# Reshaping a minibinder against an RNA helicase

The target is a superfamily II RNA helicase from Actinomycetota, possibly a single domain of it.

Target sequence: METRHRTPEVSLREVFLRATEGLPGVAGRDYRGAVVAEALGYLQEGFGAHYATQQAASDDAILVGDHAYALAVETIARLDEPRFVGVASRMIRDGAGEISRGNSVAISLWTPHLAQLLGIISGEGEERSKERIKDAIVEVTDDAQ

Starting binder: MKLTKSEKIILSNLKLFIKVFKRLIKQIDKSSDSKDIDEAKEVLYEFYDNMYDRVEKIKKSKKASEELNKIIEKLLKVIDELLEKYE

A model of the two together, with the target as the first chain:
């Protein structure tokens, strides 16, 4: 069995929390950051479960992944901001696309999506938000070492 | 009632889907012109279709008890009514 596509998982929850904490002023303390991060954790669980199904057929893993996706949407929908729900839904669709192509879902795929989520909280532009997300990915990756 | 792991997960999923659909319907009622909500609806419809297929597989395999099937049908009916109300 080859595992060359397997790398240490960088936590989406931790990346987003790190990026949110780096925001200036009251935005760095916005409670929505923690709620979004929780939803991202559920999404990552769903991707992992469905990717495992591609590697070894398991009806339970499929159902666990479906449950995780639904938890992610329920969690982020509690913020009563449709833009958050839209981004989460696009992540599910894009992640499913990667899994159907036989790929694990790499953290770098999510930079635009995470930037969109962060920008809703910060009010900053897309490019600045992408910069913050890329920095957070590096920081979390370095800590995981 | 003694349920298999898969049966427990399916029931949990159906109940969670109802909760998610109800929440999204409320958001649509507040702002019906949001592209982001329409995208979420499309994903949830896909979730529902997938779940319906999984339920049908279990029913055909004769693994589900008659009691479980009654509960599943009730939950699916609730979801169908939510979708129809939305349409």
């Amino acid at each position: 069995m080859e595992t060359r596509h397997r790398t240490p998982e960088v936590s989406l929850r931790e990346v987003f929390l790190r990026a949110t904490e780096g925001l200036p002023g009251v935005a760095g303390r916005d409670y929505r950051g923690a709620v979004v991060a929780e939803a991202l954790g559920y999404l990552q669980e769903g991707f992992g479960a469905h990717y495992a199904t591609q590697q070894a057929a398991s009806d339970d893993a499929i159902l666990v992944g479906d449950h995780a996706y639904a938890l992610a949407v329920e969690t982020i929908a509690r913020l009563d901001e449709p833009r958050f729900v839209g981004v989460a839904s696009r992540m599910i669709r894009d992640g499913a696309g990667e899994i159907s192509r036989g790929n694990s879902v790499a953290i770098s795929l999510w930079t635009p999506h995470l930037a969109q989520l962060l920008g809703i909280i910060s009010g900053e532009g897309e490019e600045r938000s992408k910069e913050r997300i890329k920095d957070a990915i590096v920081e979390v990756t370095d800590d995981a070492q | 009632m003694k349920l298999t792991k898969s049966e427990k997960i399916i029931l949990s999923n159906l109940k969670l889907f109802i909760k998610v659909f109800k929440r999204l319907i409320k958001q649509i009622d507040k702002s019906s012109d949001s592209k982001d909500i329409d995208e979420a609806k499309e994903v949830l419809y896909e979730f529902y279709d997938n779940m319906y297929d999984r339920v049908e597989k279990i029913k055909k395999s004769k693994k589900a008890s008659e009691e479980l099937n009654k509960i599943i049908e009730k939950l699916l009916k609730v979801i169908d009514e939510l979708l129809e109300k939305y349409e």

All structures and binding outcomes here come from computation rather than experiment.

## Along the binder's second helix

The first step mutates the binder's isoleucine 58 to glutamate, and the design comes out far ahead in the prediction. Neither side chain keeps a steady contact with the target. Elsewhere, binder Val20 gains target Ala70 and binder Ile10 loses target Leu63, but such rearrangements do not explain so large a gain. This design becomes the parent, the best so far and the base for further mutations.

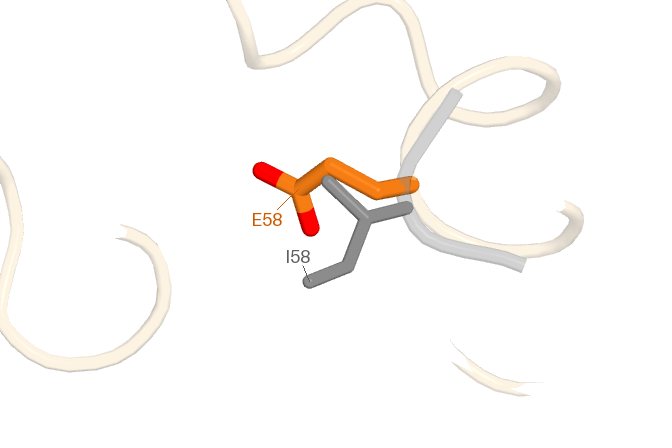
Isoleucine 58 to glutamate, with the old side chain gray and the new one orange; target residues, blue in close-ups, are too distant to appear here. Dashes in these pictures mark polar contacts in a single prediction; some don't hold up in repeat predictions, and the text doesn't count them.

Changing glutamate 42 to tryptophan and phenylalanine 47 to glycine leaves the ranking about level. Trp42 trades a salt bridge to target Arg93 for a glancing contact. Phe47 lay against target Asp66, Tyr69 and Ala70, whereas glycine only grazes Asp66. Both original side chains may be dispensable, but without a gain the parent stays.

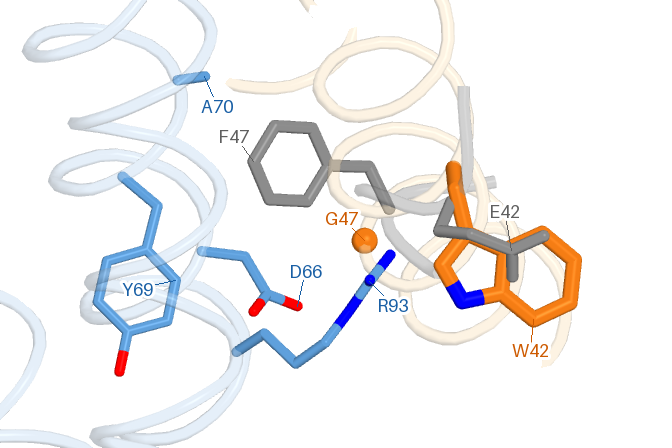
Glutamate 42 to tryptophan and phenylalanine 47 to glycine, with target Asp66, Tyr69, Ala70 and Arg93.

## Around the target's Ala70 and Val73

In the binder's first helix, valine 20 to serine with arginine 23 to methionine ranks lower. Val20 rested against target Ala70, Val73 and Glu74; the small, polar serine only brushes Ala70 and Glu74. Met23 keeps arginine's target neighbors, Glu74, Ala77 and Arg78, but has no charge for the salt bridge to Glu74. Either loss could be responsible.

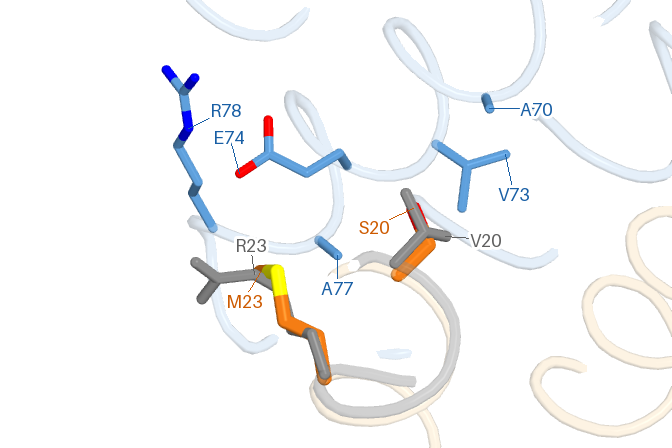
Valine 20 to serine and arginine 23 to methionine, with target Ala70, Val73, Glu74, Ala77 and Arg78.

Valine 43 to tyrosine plus arginine 54 to tyrosine comes out behind the parent. On the second helix, Tyr43 keeps valine's contact with target Ile92 but exchanges Ser89 for Val73. Tyr54 retains target Leu63 while losing Asp59 and a salt bridge to Asp60. The cost may lie in extra bulk at 43 or in removing a positive charge beside an acidic patch.

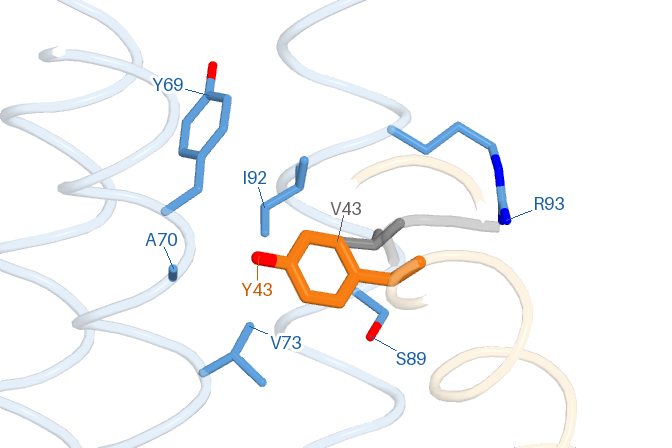
Valine 43 to tyrosine, with target residues including Val73, Ser89 and Ile92.

With arginine 23 to histidine, the design roughly ties the parent and is not kept. A hydrogen bond replaces the salt bridge to target Glu74, and another reaches the backbone of target Ala77. Hydrogen bonding can apparently stand in for the charge pair here.

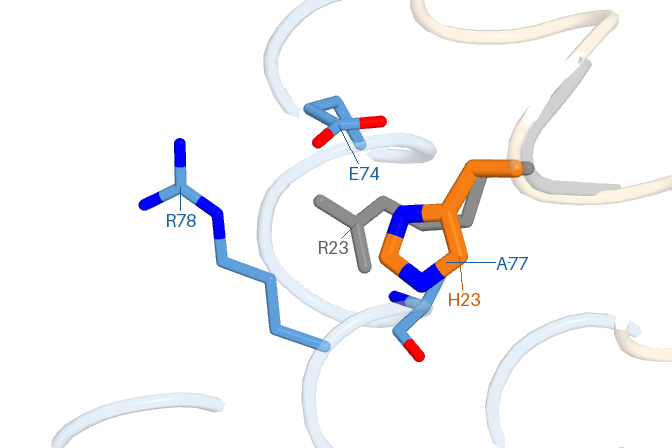
Arginine 23 to histidine, with target Glu74, Ala77 and Arg78.

Mutating leucine 16 to phenylalanine lowers the ranking. This first-helix leucine sits against target His67, Ala70 and Leu71. The ring keeps those partners and adds Glu74, while binder Val20 loses target Val73. A bulkier side chain may reach further at the expense of its neighbor's fit.

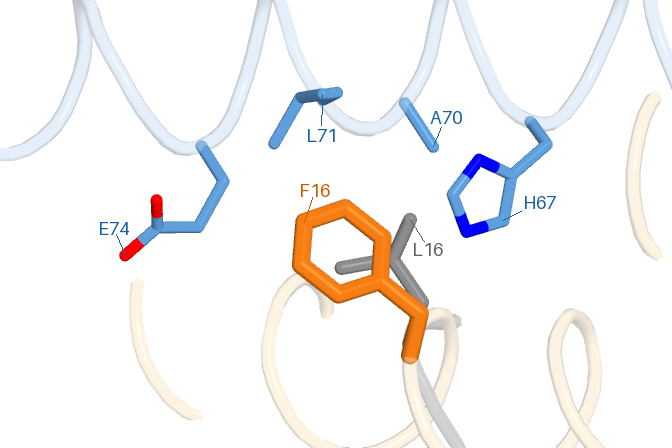
Leucine 16 to phenylalanine, with target His67, Ala70, Leu71 and Glu74.

The next step pairs serine 31 to aspartate with phenylalanine 47 to tyrosine, and the ranking hardly moves. Position 31, in a binder loop, gives up a faint contact with target Pro82. Tyr47 stays against target Asp66 and Ala70 but leaves Tyr69. Its added hydroxyl brings no evident benefit, and the parent stands.

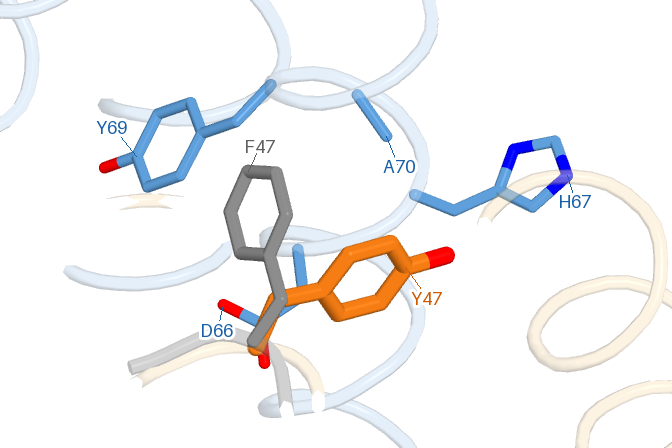
Phenylalanine 47 to tyrosine, with target Asp66, His67, Tyr69 and Ala70.

Leucine 24 to lysine, together with lysine 57 to arginine, comes out far behind. In the parent, Leu24 meets the target's nonpolar Val73 and Val85, and Lys57 forms a salt bridge with target Asp59. The prediction cannot place the mutant reliably, so its contacts are unknown. Since arginine preserves the charge at 57, putting a charge against the valines is the likelier cause, though neither mutation is tested alone.

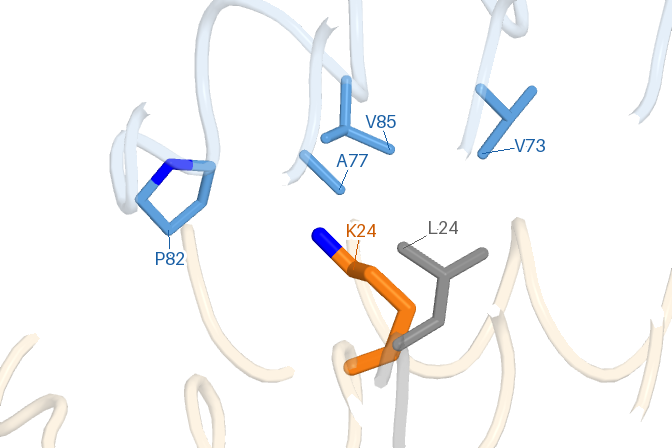
Leucine 24 to lysine, with target Val73, Ala77, Pro82 and Val85.

Leucine 16 to valine ranks below the parent. Valine still reaches target His67, Ala70 and Leu71, although binder Lys19 loses its salt bridge to target Glu74. The local contacts offer little explanation. Valine is shorter and less suited to a helix, so it may fill the same site less well.

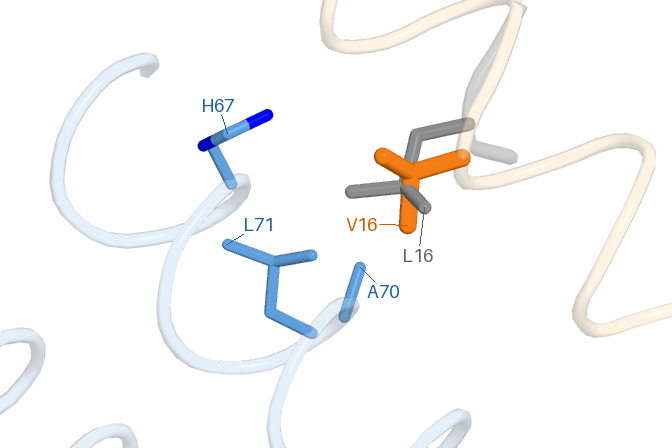
Leucine 16 to valine, with target His67, Ala70 and Leu71.

## The patches at target Arg90 and His67

Combining aspartate 36 to glutamate with glutamate 46 to valine puts the design behind. Asp36, early in the second helix, touches target Pro82 and Gly86 and forms a salt bridge with Arg90. Glu36 keeps only Pro82 and brings its negative charge near target Glu81, which probably repels it. Position 46 has no lasting target contact in either form.

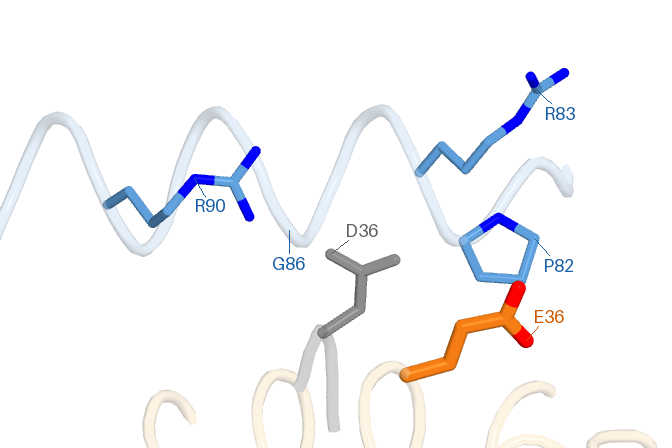
Aspartate 36 to glutamate, with target Pro82, Arg83, Gly86 and Arg90.

On the first helix, serine 12 to tyrosine ranks lower. Serine's hydrogen bond to target His67 gives way to simple packing, and the binder shifts. Hydrogen bonds from binder Ser6 to target Asp60 and from binder Asn13 to the backbone of target Leu63 also disappear. The ring may be too large for the original arrangement.

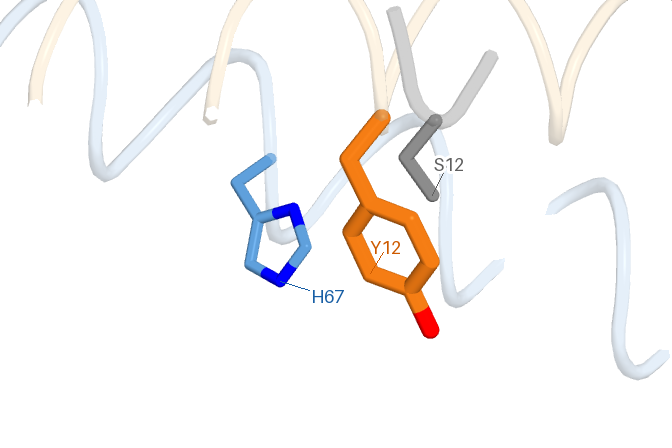
Serine 12 to tyrosine beside target His67, with the old binder overlaid on the new pose.

When leucine 16 to histidine accompanies asparagine 50 to leucine, the design falls far behind. His16 gains a hydrogen bond to target Glu74 but loses His67. Asn50 touched target Ile62 and hydrogen-bonded to Asp66, whereas the nonpolar leucine merely skims Asp66. The binder also changes position. Each mutation plausibly mismatches the polarity of its site, but their effects cannot be separated.

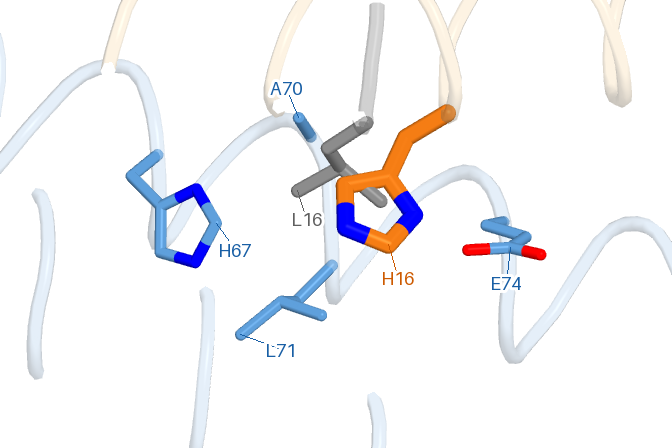
Leucine 16 to histidine, with target His67, Ala70, Leu71 and Glu74.

Aspartate 36 to glutamate, now on its own, comes out behind. Again the salt bridge to target Arg90 is lost and the carboxylate lands near target Glu81. This mutation is therefore enough to lower the ranking without any change at 46. One extra methylene seems to carry the same charge into a less favorable neighborhood.

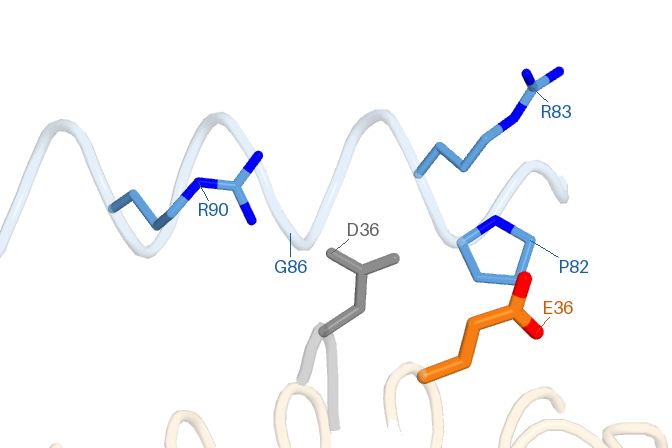
Aspartate 36 to glutamate alone, with target Pro82, Arg83, Gly86 and Arg90.

## Across the target face, from Asp59 to Arg93

Valine 20 to alanine with lysine 62 to isoleucine ranks about even with the parent, which stays. Ala20 keeps target Val73 but loses Ala70 and Glu74, while the binder's loop residue Ile62 makes a faint new contact with target Leu63. The binder shifts as well. A small nonpolar residue seems tolerable at 20, at least in this pairing.

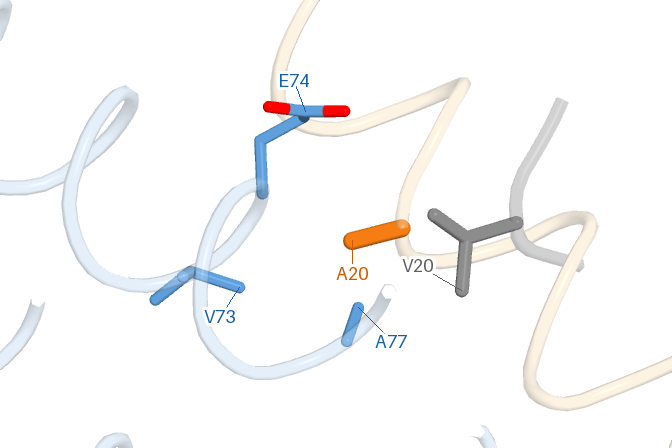
Valine 20 to alanine with target Val73, Glu74 and Ala77, the old binder overlaid on the new pose.

Switching glutamate 42 to lysine makes little difference to the ranking and is not carried forward. The salt bridge to target Arg93 becomes a contact between like charges, while binder Lys30 gains a salt bridge to target Asp80. Either the original pair contributes little or the new one compensates.

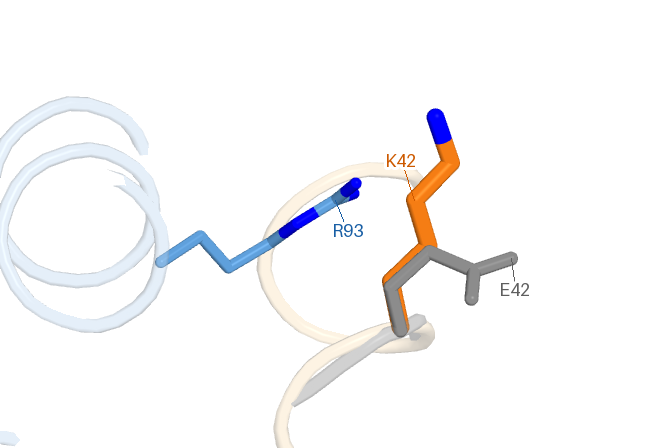
Glutamate 42 to lysine, with target Arg93.

Serine 6 to lysine with phenylalanine 47 to valine comes out ahead. Lys6 gives up a hydrogen bond to target Asp60 and lies loosely by Asp59, Asp60 and Leu63, where its positive charge may suit the acidic surface. Val47 keeps target Asp66 but releases Tyr69 and Ala70. Binder Ile37 and Leu44 now reach target Val85 and Val73 respectively, and binder Gln27 hydrogen-bonds to target Asp80, though binder Leu24 loses Val85. The second helix may settle more snugly, but neither mutation can take sole credit. Both enter the new parent.

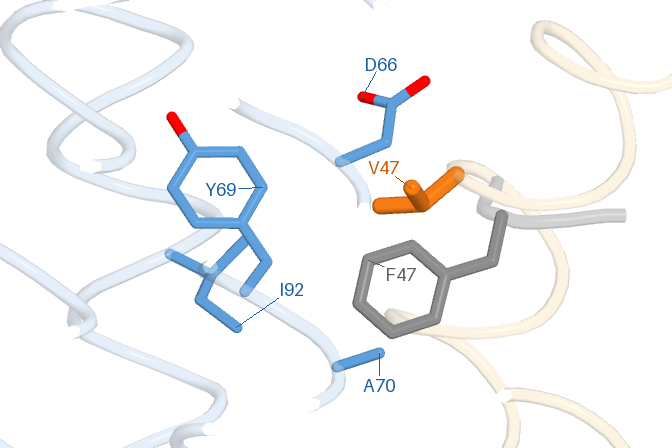
Phenylalanine 47 to valine, with target Asp66, Tyr69, Ala70 and Ile92.

Against this parent, isoleucine 9 to methionine ranks about the same. The longer, flexible side chain on the first helix keeps target Leu63 and extends to His67. The added contact brings no clear gain in predicted binding, so isoleucine stays.

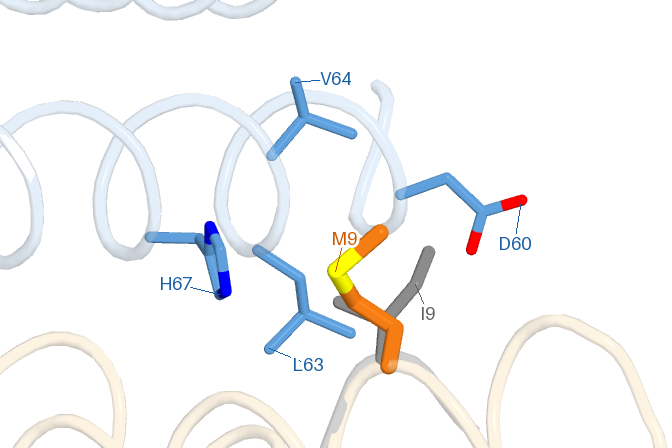
Isoleucine 9 to methionine, with target Asp60, Leu63, Val64 and His67.

## The whole interface

The best design carries isoleucine 58 to glutamate, serine 6 to lysine and phenylalanine 47 to valine. It ranks far higher than the start, and its interface is predicted with confidence.

Final binder: MKLTKKEKIILSNLKLFIKVFKRLIKQIDKSSDSKDIDEAKEVLYEVYDNMYDRVEKEKKSKKASEELNKIIEKLLKVIDELLEKYE

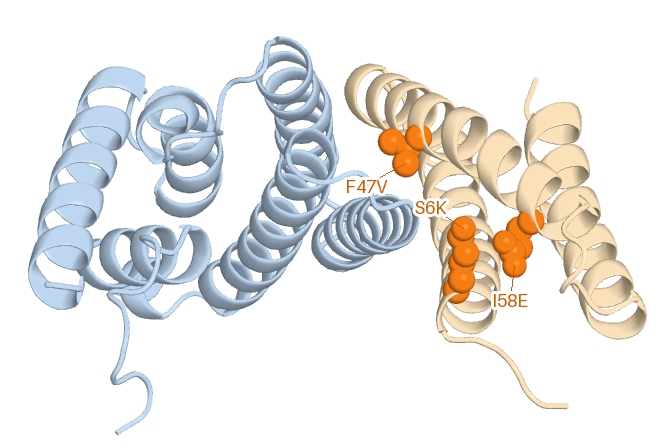
The final complex, with the target pale blue, the binder pale orange and side chains that differ from the start as orange spheres.

The predictions favor a nonpolar strip on the binder's first helix, with positions 16, 20 and 24 covering target Ala70, Leu71 and Val73. Leucine is preferred at 16 over both phenylalanine and valine, and the paired mutations suggest a small nonpolar residue at 20 and a hydrophobic one at 24. Around that strip, they favor short polar partners: Ser12 for target His67 and Asp36 for target Arg90. At 23, either arginine or histidine can engage target Glu74.

On the second helix, the predictions favor glutamate over isoleucine at 58, despite its lack of steady contact, and need no aromatic ring at 47. Less directly, they support a compact Val43 and positive residues at 6 and 54 near target Asp59 and Asp60. Binder positions 9 and 42 look more forgiving. The changes to avoid are a bulky ring at 12, a longer acid at 36 and, probably, a charge at 24 or the loss of Asn50's hydrogen bond to target Asp66.